Mutants of a minibinder against TnpB

The target was the bacterial IS66 family insertion sequence element accessory protein TnpB.

Target sequence: MRATSSFSEIYLYRPHVDMRKSINGLSQIVAEELKQNPCEGGLFVFISRDRATLKTLSWDNSGFALWRKRLEKEKFHWLKSTLEDSLAISYEQLDLLLSGLDIEKVKPHEKLSFQVFS

Starting binder sequence: GNEIEFEFQLPPRARRELIAAFRRAYEEALRRGYSNEEAFQRIKRALARVLARHGSLAAWYGRLSPELERAYYVSLGRQLKRGLLEELRAQ

The two are predicted to dock like this:
Amino acid sequence: MRATSSFSEIYLYRPHVDMRKSINGLSQIVAEELKQNPCEGGLFVFISRDRATLKTLSWDNSGFALWRKRLEKEKFHWLKSTLEDSLAISYEQLDLLLSGLDIEKVKPHEKLSFQVFS
Amino acid sequence: GNEIEFEFQLPPRARRELIAAFRRAYEEALRRGYSNEEAFQRIKRALARVLARHGSLAAWYGRLSPELERAYYVSLGRQLKRGLLEELRAQ
């Protein structure tokens, strides 16, 4: 009822964006380029041209939040073989990306199941 | 450096409630003489209660990393402090 457990979807926006864009500019990309409603509970991830800066835009019922992470010495591994302008990813893939790994090359392990048959 | 910073656009009701909660907790922390870290944790808890009423996913960032959760509340507190000062000047 009050708390939700997660964003509905997590998307990487493949094209590079100008990191001067803020909430309004990035939400416009979601609406106009991706044809998605930025206020429907998704989390959208954007990358700079030099791949040193990543921004995320999210909506929840308390409003928009935008945050950025900048790497001082390394670059994020970004999409090389994906042709679409967006890619839906999992929480675990986002965690890998933020940890500096290439999600196109690292295969996620299945988590141990929470089987009620214990 | 590697500082993470959040920016927020808050609906007016949520913003007003957050500013009020921030003010109350901040003033209480000053009266009690809490350390910076203890004041932060108390203010964070007050803001989290308001955010929960509004259906916030702030806790999701904490599950991703403690660093993100801290950055969330530091950034929110800075923005709310600025808003509080603006309201006081307008009176």

Every complex described here was a computed model, so the binding outcomes were predictions rather than measurements.

The first mutant changed binder Trp60 to Ile. In the third helix, the tryptophan lay against target Ser6, Phe7, Leu43, Tyr91 and Leu94. The mutant came out behind the starting design in the prediction. Isoleucine kept only Ser6 and Phe7, suggesting that it was too short to reach the other hydrophobic residues in this setting.

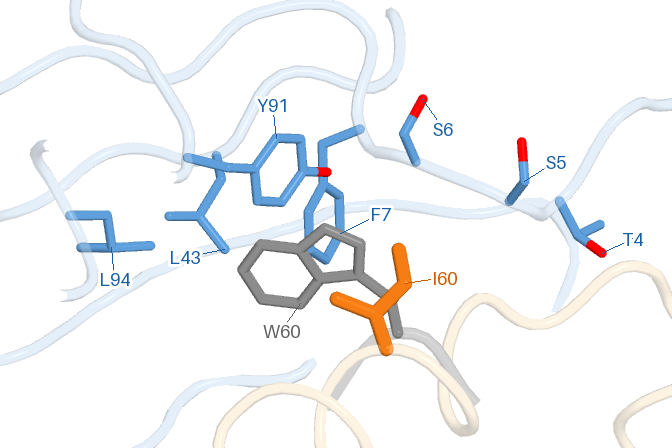
Binder Trp60 to Ile near target Phe7, Leu43 and Tyr91, with the old side chain gray, the new one orange and target residues blue. Here and below, any dashes link polar atoms that lie close in one sampled model; the text goes by what most predictions agree on, which may be fewer bonds.

The next mutant combined binder Ala39 to Phe, Leu57 to Arg and Trp60 to Glu. Ala39, in the second helix, had no stable target contact. Leu57, a helical turn from Trp60, touched target Thr4, Ser6, Phe7 and Asp60. The prediction put this mutant far behind. It could not be placed reliably on the target. Putting charges into a hydrophobic contact was a plausible cause, though no swap could be blamed individually.

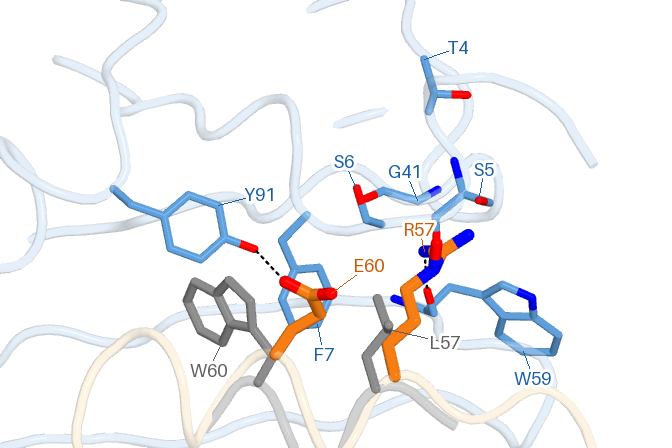
Binder Leu57 to Arg and Trp60 to Glu near target Ser6, Phe7 and Tyr91.

Binder Asn2 to Asp altered the N-terminal loop, where asparagine only grazed target Arg70, Leu71 and Glu72. This mutant came out ahead in the prediction and became the parent sequence, the base for further swaps. Asp2 settled against target Leu71, while binder Trp60 lost target Leu94. The negative charge may have suited the nearby target Lys69 and Arg70, although it formed no salt bridge.

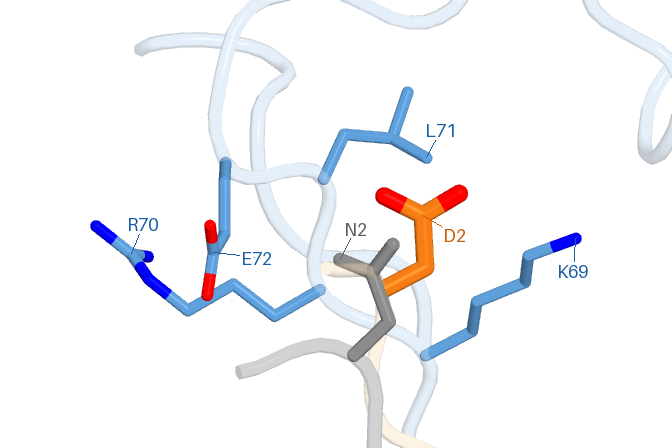
Binder Asn2 to Asp beside target Lys69, Arg70, Leu71 and Glu72.

On this parent sequence came binder Trp60 to Ile, replacing a ring that touched target Ser6, Phe7, Leu43 and Tyr91. It fell far behind in the prediction. Isoleucine met target Ser5, Ser6 and Phe7 but missed Leu43 and Tyr91. Binder Arg63 also lost its backbone hydrogen bond to target Tyr91, so the swap may have loosened the surrounding helix's hold.

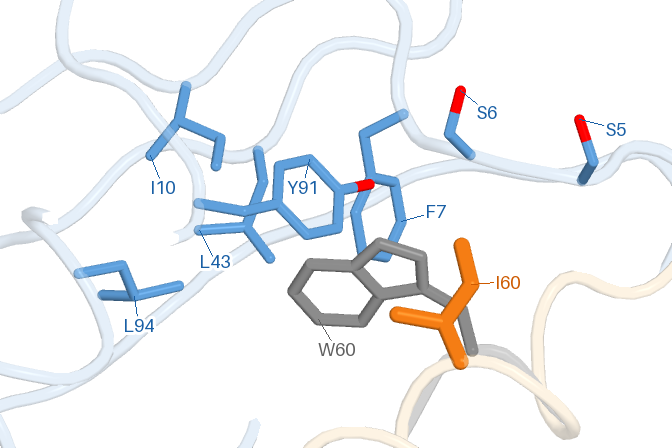
Binder Trp60 to Ile among target Ser5, Ser6, Phe7, Leu43 and Tyr91.

Binder Ala14 to Val enlarged a first-helix residue that just brushed target Ser62. The prediction placed it ahead, and it became the parent sequence. Valine rested against Ser62, probably filling a small gap beside that target loop. Among other shifts, binder Ser56 gained a backbone hydrogen bond to target Asp60, and binder Trp60 lost target Ser6.

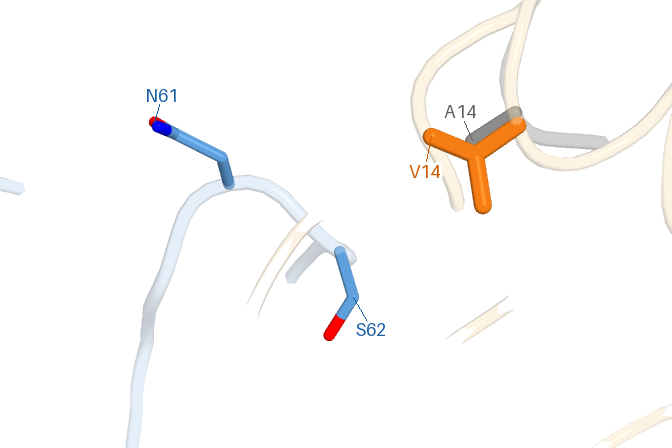
Binder Ala14 to Val next to target Asn61 and Ser62.

With Val14 in place, binder Trp60 to Ile was tried again. Here tryptophan contacted target Thr4, Phe7, Leu43 and Tyr91. The mutant came out ahead in the prediction and was carried forward. Isoleucine lay along target Thr4 through Phe7, and binder Tyr61 regained target Phe7. Only Val14 distinguished this attempt from the previous one, so it may have seated the binder in a way that suited the smaller side chain. Losing target Leu43 and Tyr91 was evidently not always costly.

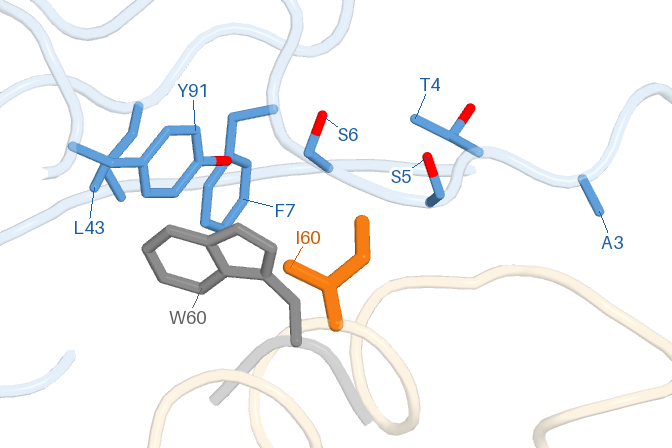
Binder Trp60 to Ile with target Thr4 through Phe7, Leu43 and Tyr91.

Binder Leu68 to Phe changed a fourth-helix residue that leaned on target Trp67. In the prediction it landed far behind the parent sequence. Phenylalanine kept Trp67 and added target Leu98, but in the binder's strand Ile4 lost target Trp67 and Phe6 lost target Ala65. The larger ring may have gained its contact at the strand's expense.

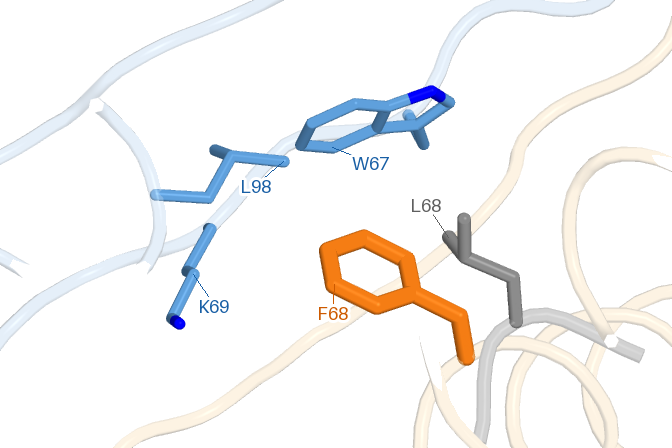
Binder Leu68 to Phe near target Trp67, Lys69 and Leu98.

The following mutant joined binder Pro11 to Leu, Leu64 to Met and Leu68 to Phe. Pro11, in the loop after the strand, touched target Ser62 and Gly63. Leu64, in the third helix, touched target Tyr91, and Leu68 met target Trp67. The combination came out ahead in the prediction, and all three swaps entered the parent sequence. Leu11 contacted target Trp59 and Ser62 and made a backbone hydrogen bond with Ser62. Met64 only skimmed the target, and Phe68 stayed on Trp67. Since Phe68 alone had fallen far behind, one or both of its companions made the difference. Leucine has the backbone NH that proline lacks and may have extended the strand pairing, but it was not tested alone.

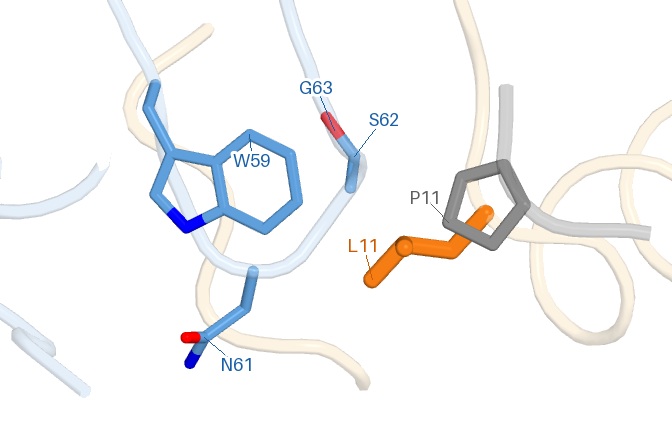
Binder Pro11 to Leu beside target Trp59, Asn61, Ser62 and Gly63.

Binder Gly1 to Lys, Asp2 to Gln and Phe6 to Trp came together. Gly1 had a backbone hydrogen bond to target Glu72, Asp2 touched target Leu71, and Phe6, in the strand, touched target Trp67. The prediction left this mutant far behind. Lys1 added contact with Glu72, Gln2 reached target Lys69 and Trp6 reached target Ala65. However, binder Ile4 lost target Lys69, binder Ile60 lost target Phe7, and binder Tyr61 lost its hydrogen bond to Trp67. The added bulk may have disturbed the wider fit.

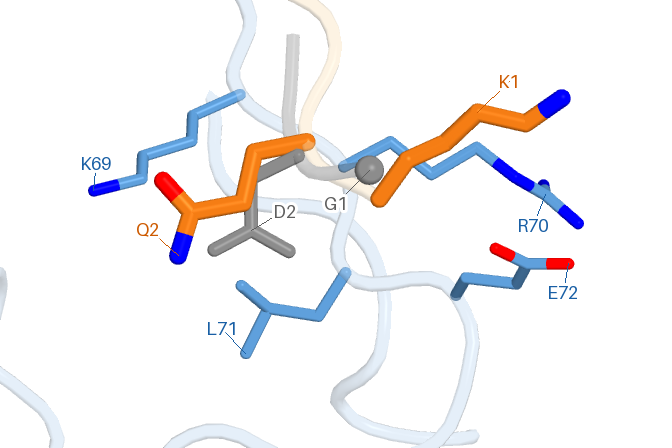
Binder Gly1 to Lys and Asp2 to Gln alongside target Lys69 through Glu72.

Next were binder Phe6 to Leu, Val14 to Asn and Leu57 to Ser. Phe6 lay on target Trp67, Val14 on target Ser62, and Leu57 on target Phe7 and Asp60. This set finished far behind in the prediction. Leu6 and Asn14 kept their partners, and Asn14 added a hydrogen bond to the backbone of target Asn61. Ser57 lost both partners and only brushed target Ala3. New polar contacts apparently did not replace the leucine's packing, though the swaps were not separated.

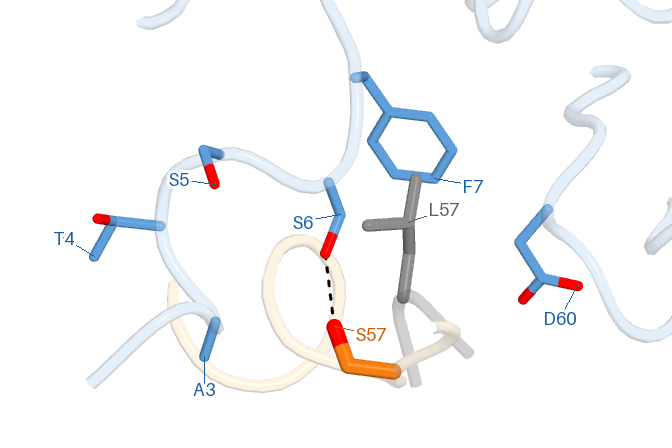
Binder Leu57 to Ser near target Ala3, Phe7 and Asp60.

Another mutant carried binder Asp2 to Asn, Phe8 to Ile and Leu10 to Gln. Asp2 touched target Leu71, while in the strand Phe8 covered target Ala65 and Leu10 grazed target Ser62. It came out far behind in the prediction. Gln10 hydrogen-bonded to Ser62, but Asn2 and Ile8 made only glancing contacts, and binder Gln9 lost its hydrogen bond to target Asn24. Undoing the earlier gain at position 2 probably contributed, as may the removal of the ring over Ala65.

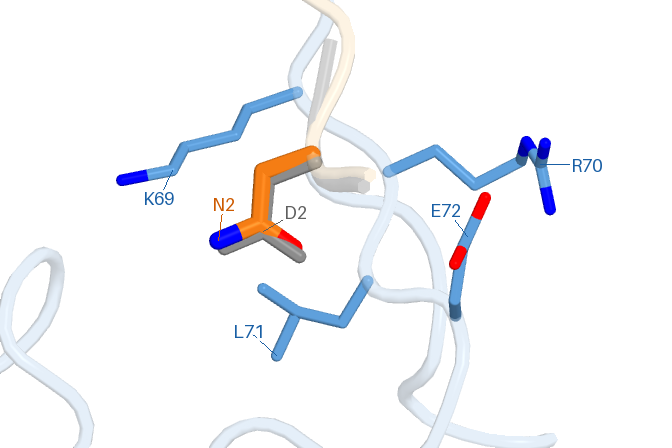
Binder Asp2 to Asn beside target Arg70, Leu71 and Glu72.

Binder Phe68 to Trp enlarged the ring resting on target Trp67. The prediction put it behind the parent sequence. Tryptophan touched the same residue and gained nothing else. Space there may have been limited, but the contacts did not explain the result.

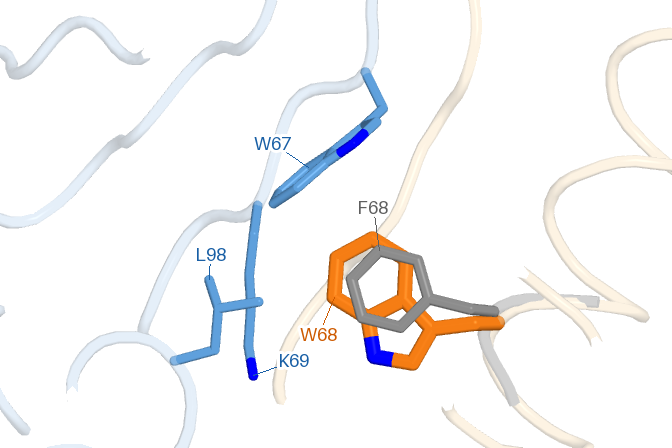
Binder Phe68 to Trp near target Trp67, Lys69 and Leu98.

Binder Glu5 to Arg reversed a charge in the strand, where glutamate lay against target Arg68, paired with its backbone and formed a salt bridge with it. The mutant came out about level in the prediction and was not kept. Arginine put like charges close together but preserved the backbone hydrogen bond, which may have mattered more than the salt bridge.

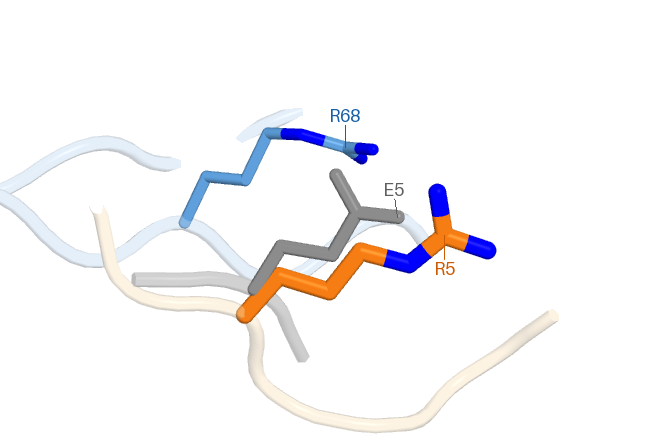
Binder Glu5 to Arg opposite target Arg68.

Binder Glu5 to Ile replaced the same partner of target Arg68 with an uncharged, branched residue. The prediction showed little difference, and Glu5 stayed. Isoleucine retained the backbone bond and the packing against Arg68, again suggesting that charge counted for little here.

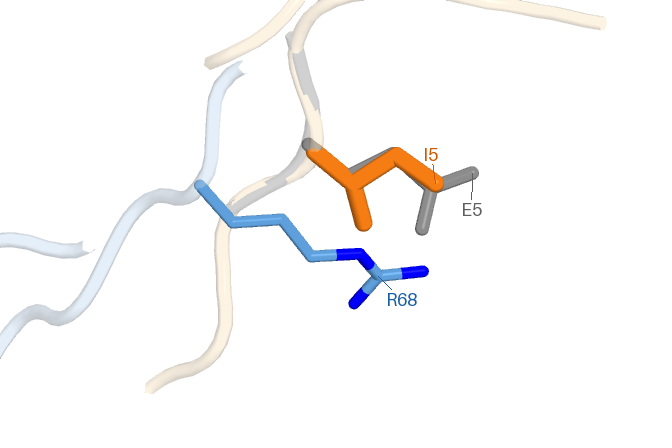
Binder Glu5 to Ile opposite target Arg68.

Binder Gln9 to Met, Leu11 to Pro and Ile60 to Tyr were made together. Gln9 touched target Ile23 and hydrogen-bonded to target Asn24 and the Phe64 backbone. Leu11 met target Trp59 and Ser62, and Ile60 met target Ser5 through Phe7. The mutant fell far behind in the prediction. Met9 kept the backbone pairing but lost the Asn24 bond, Pro11 lost Trp59 and the Ser62 backbone bond, and Tyr60 traded the serines for target Tyr91. The missing hydrogen bonds were a likely cost, though each swap's share was unknown.

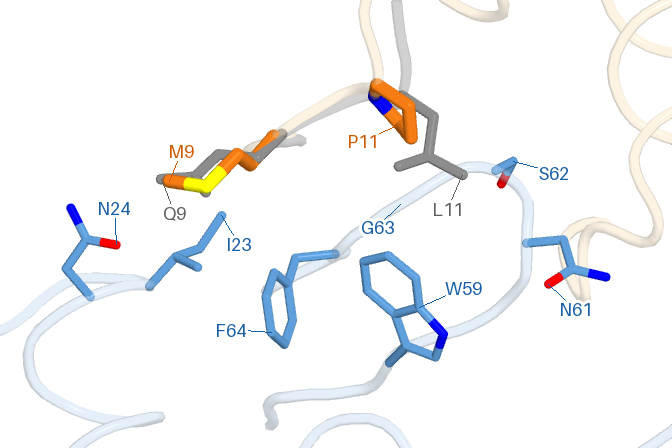
Binder Gln9 to Met and Leu11 to Pro near target Ile23, Asn24, Trp59, Ser62 and Phe64.

Binder Tyr34 to Leu changed a loop residue with no lasting target contact. It ran about level with the parent sequence in the prediction and was not adopted. Leucine also stayed clear of the target, which probably explained the lack of effect.

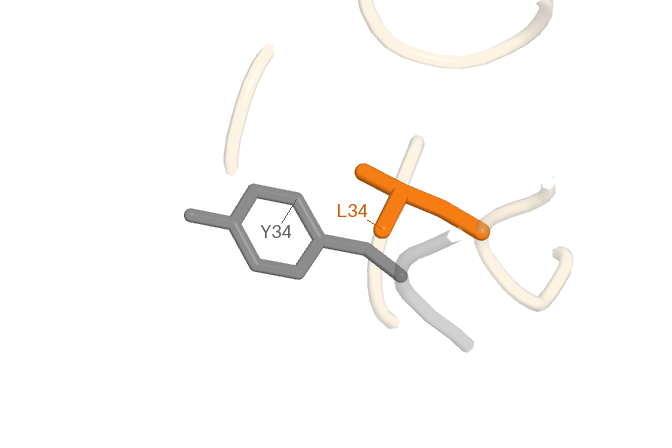
Binder Tyr34 to Leu, with no target residue close enough to be drawn.

The best design overall carried Asn2 to Asp, Pro11 to Leu, Ala14 to Val, Trp60 to Ile, Leu64 to Met and Leu68 to Phe. It came out far ahead of the starting design in the prediction, with a confidently modelled interface.

Final binder sequence: GDEIEFEFQLLPRVRRELIAAFRRAYEEALRRGYSNEEAFQRIKRALARVLARHGSLAAIYGRMSPEFERAYYVSLGRQLKRGLLEELRAQ

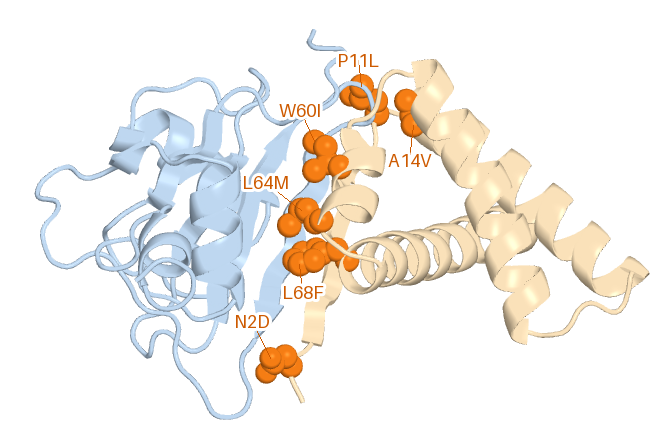
The final complex, with the target pale blue, the binder pale orange and side chains that differ from the start shown as orange spheres.

Against this target, the predictions favored a binder strand whose backbone paired at positions 3, 5, 7 and 9 with target Arg70, Arg68, Leu66 and Phe64, continuing to target Ser62 through leucine rather than proline at 11. The best design kept binder Phe6 on target Trp67, Phe8 over target Ala65 and Gln9 bonded to target Asn24, though these positions, like 11, were varied only in combinations. Single swaps supported an acidic Asp at binder position 2 and a small hydrophobic Val at 14, while position 5 tolerated acidic, basic and hydrophobic side chains.

In the binder's helices, the predictions favored hydrophobic residues at 57 and 60 against target Phe7, with Ile preferred to Trp at 60 only once Val14 was present. They disfavored combinations that put charges at these positions or serine at 57. They also disfavored extra bulk at 68 against target Trp67, where Phe was accepted only alongside Leu11 and Met64, and larger side chains whose new contacts came at the expense of the strand's packing.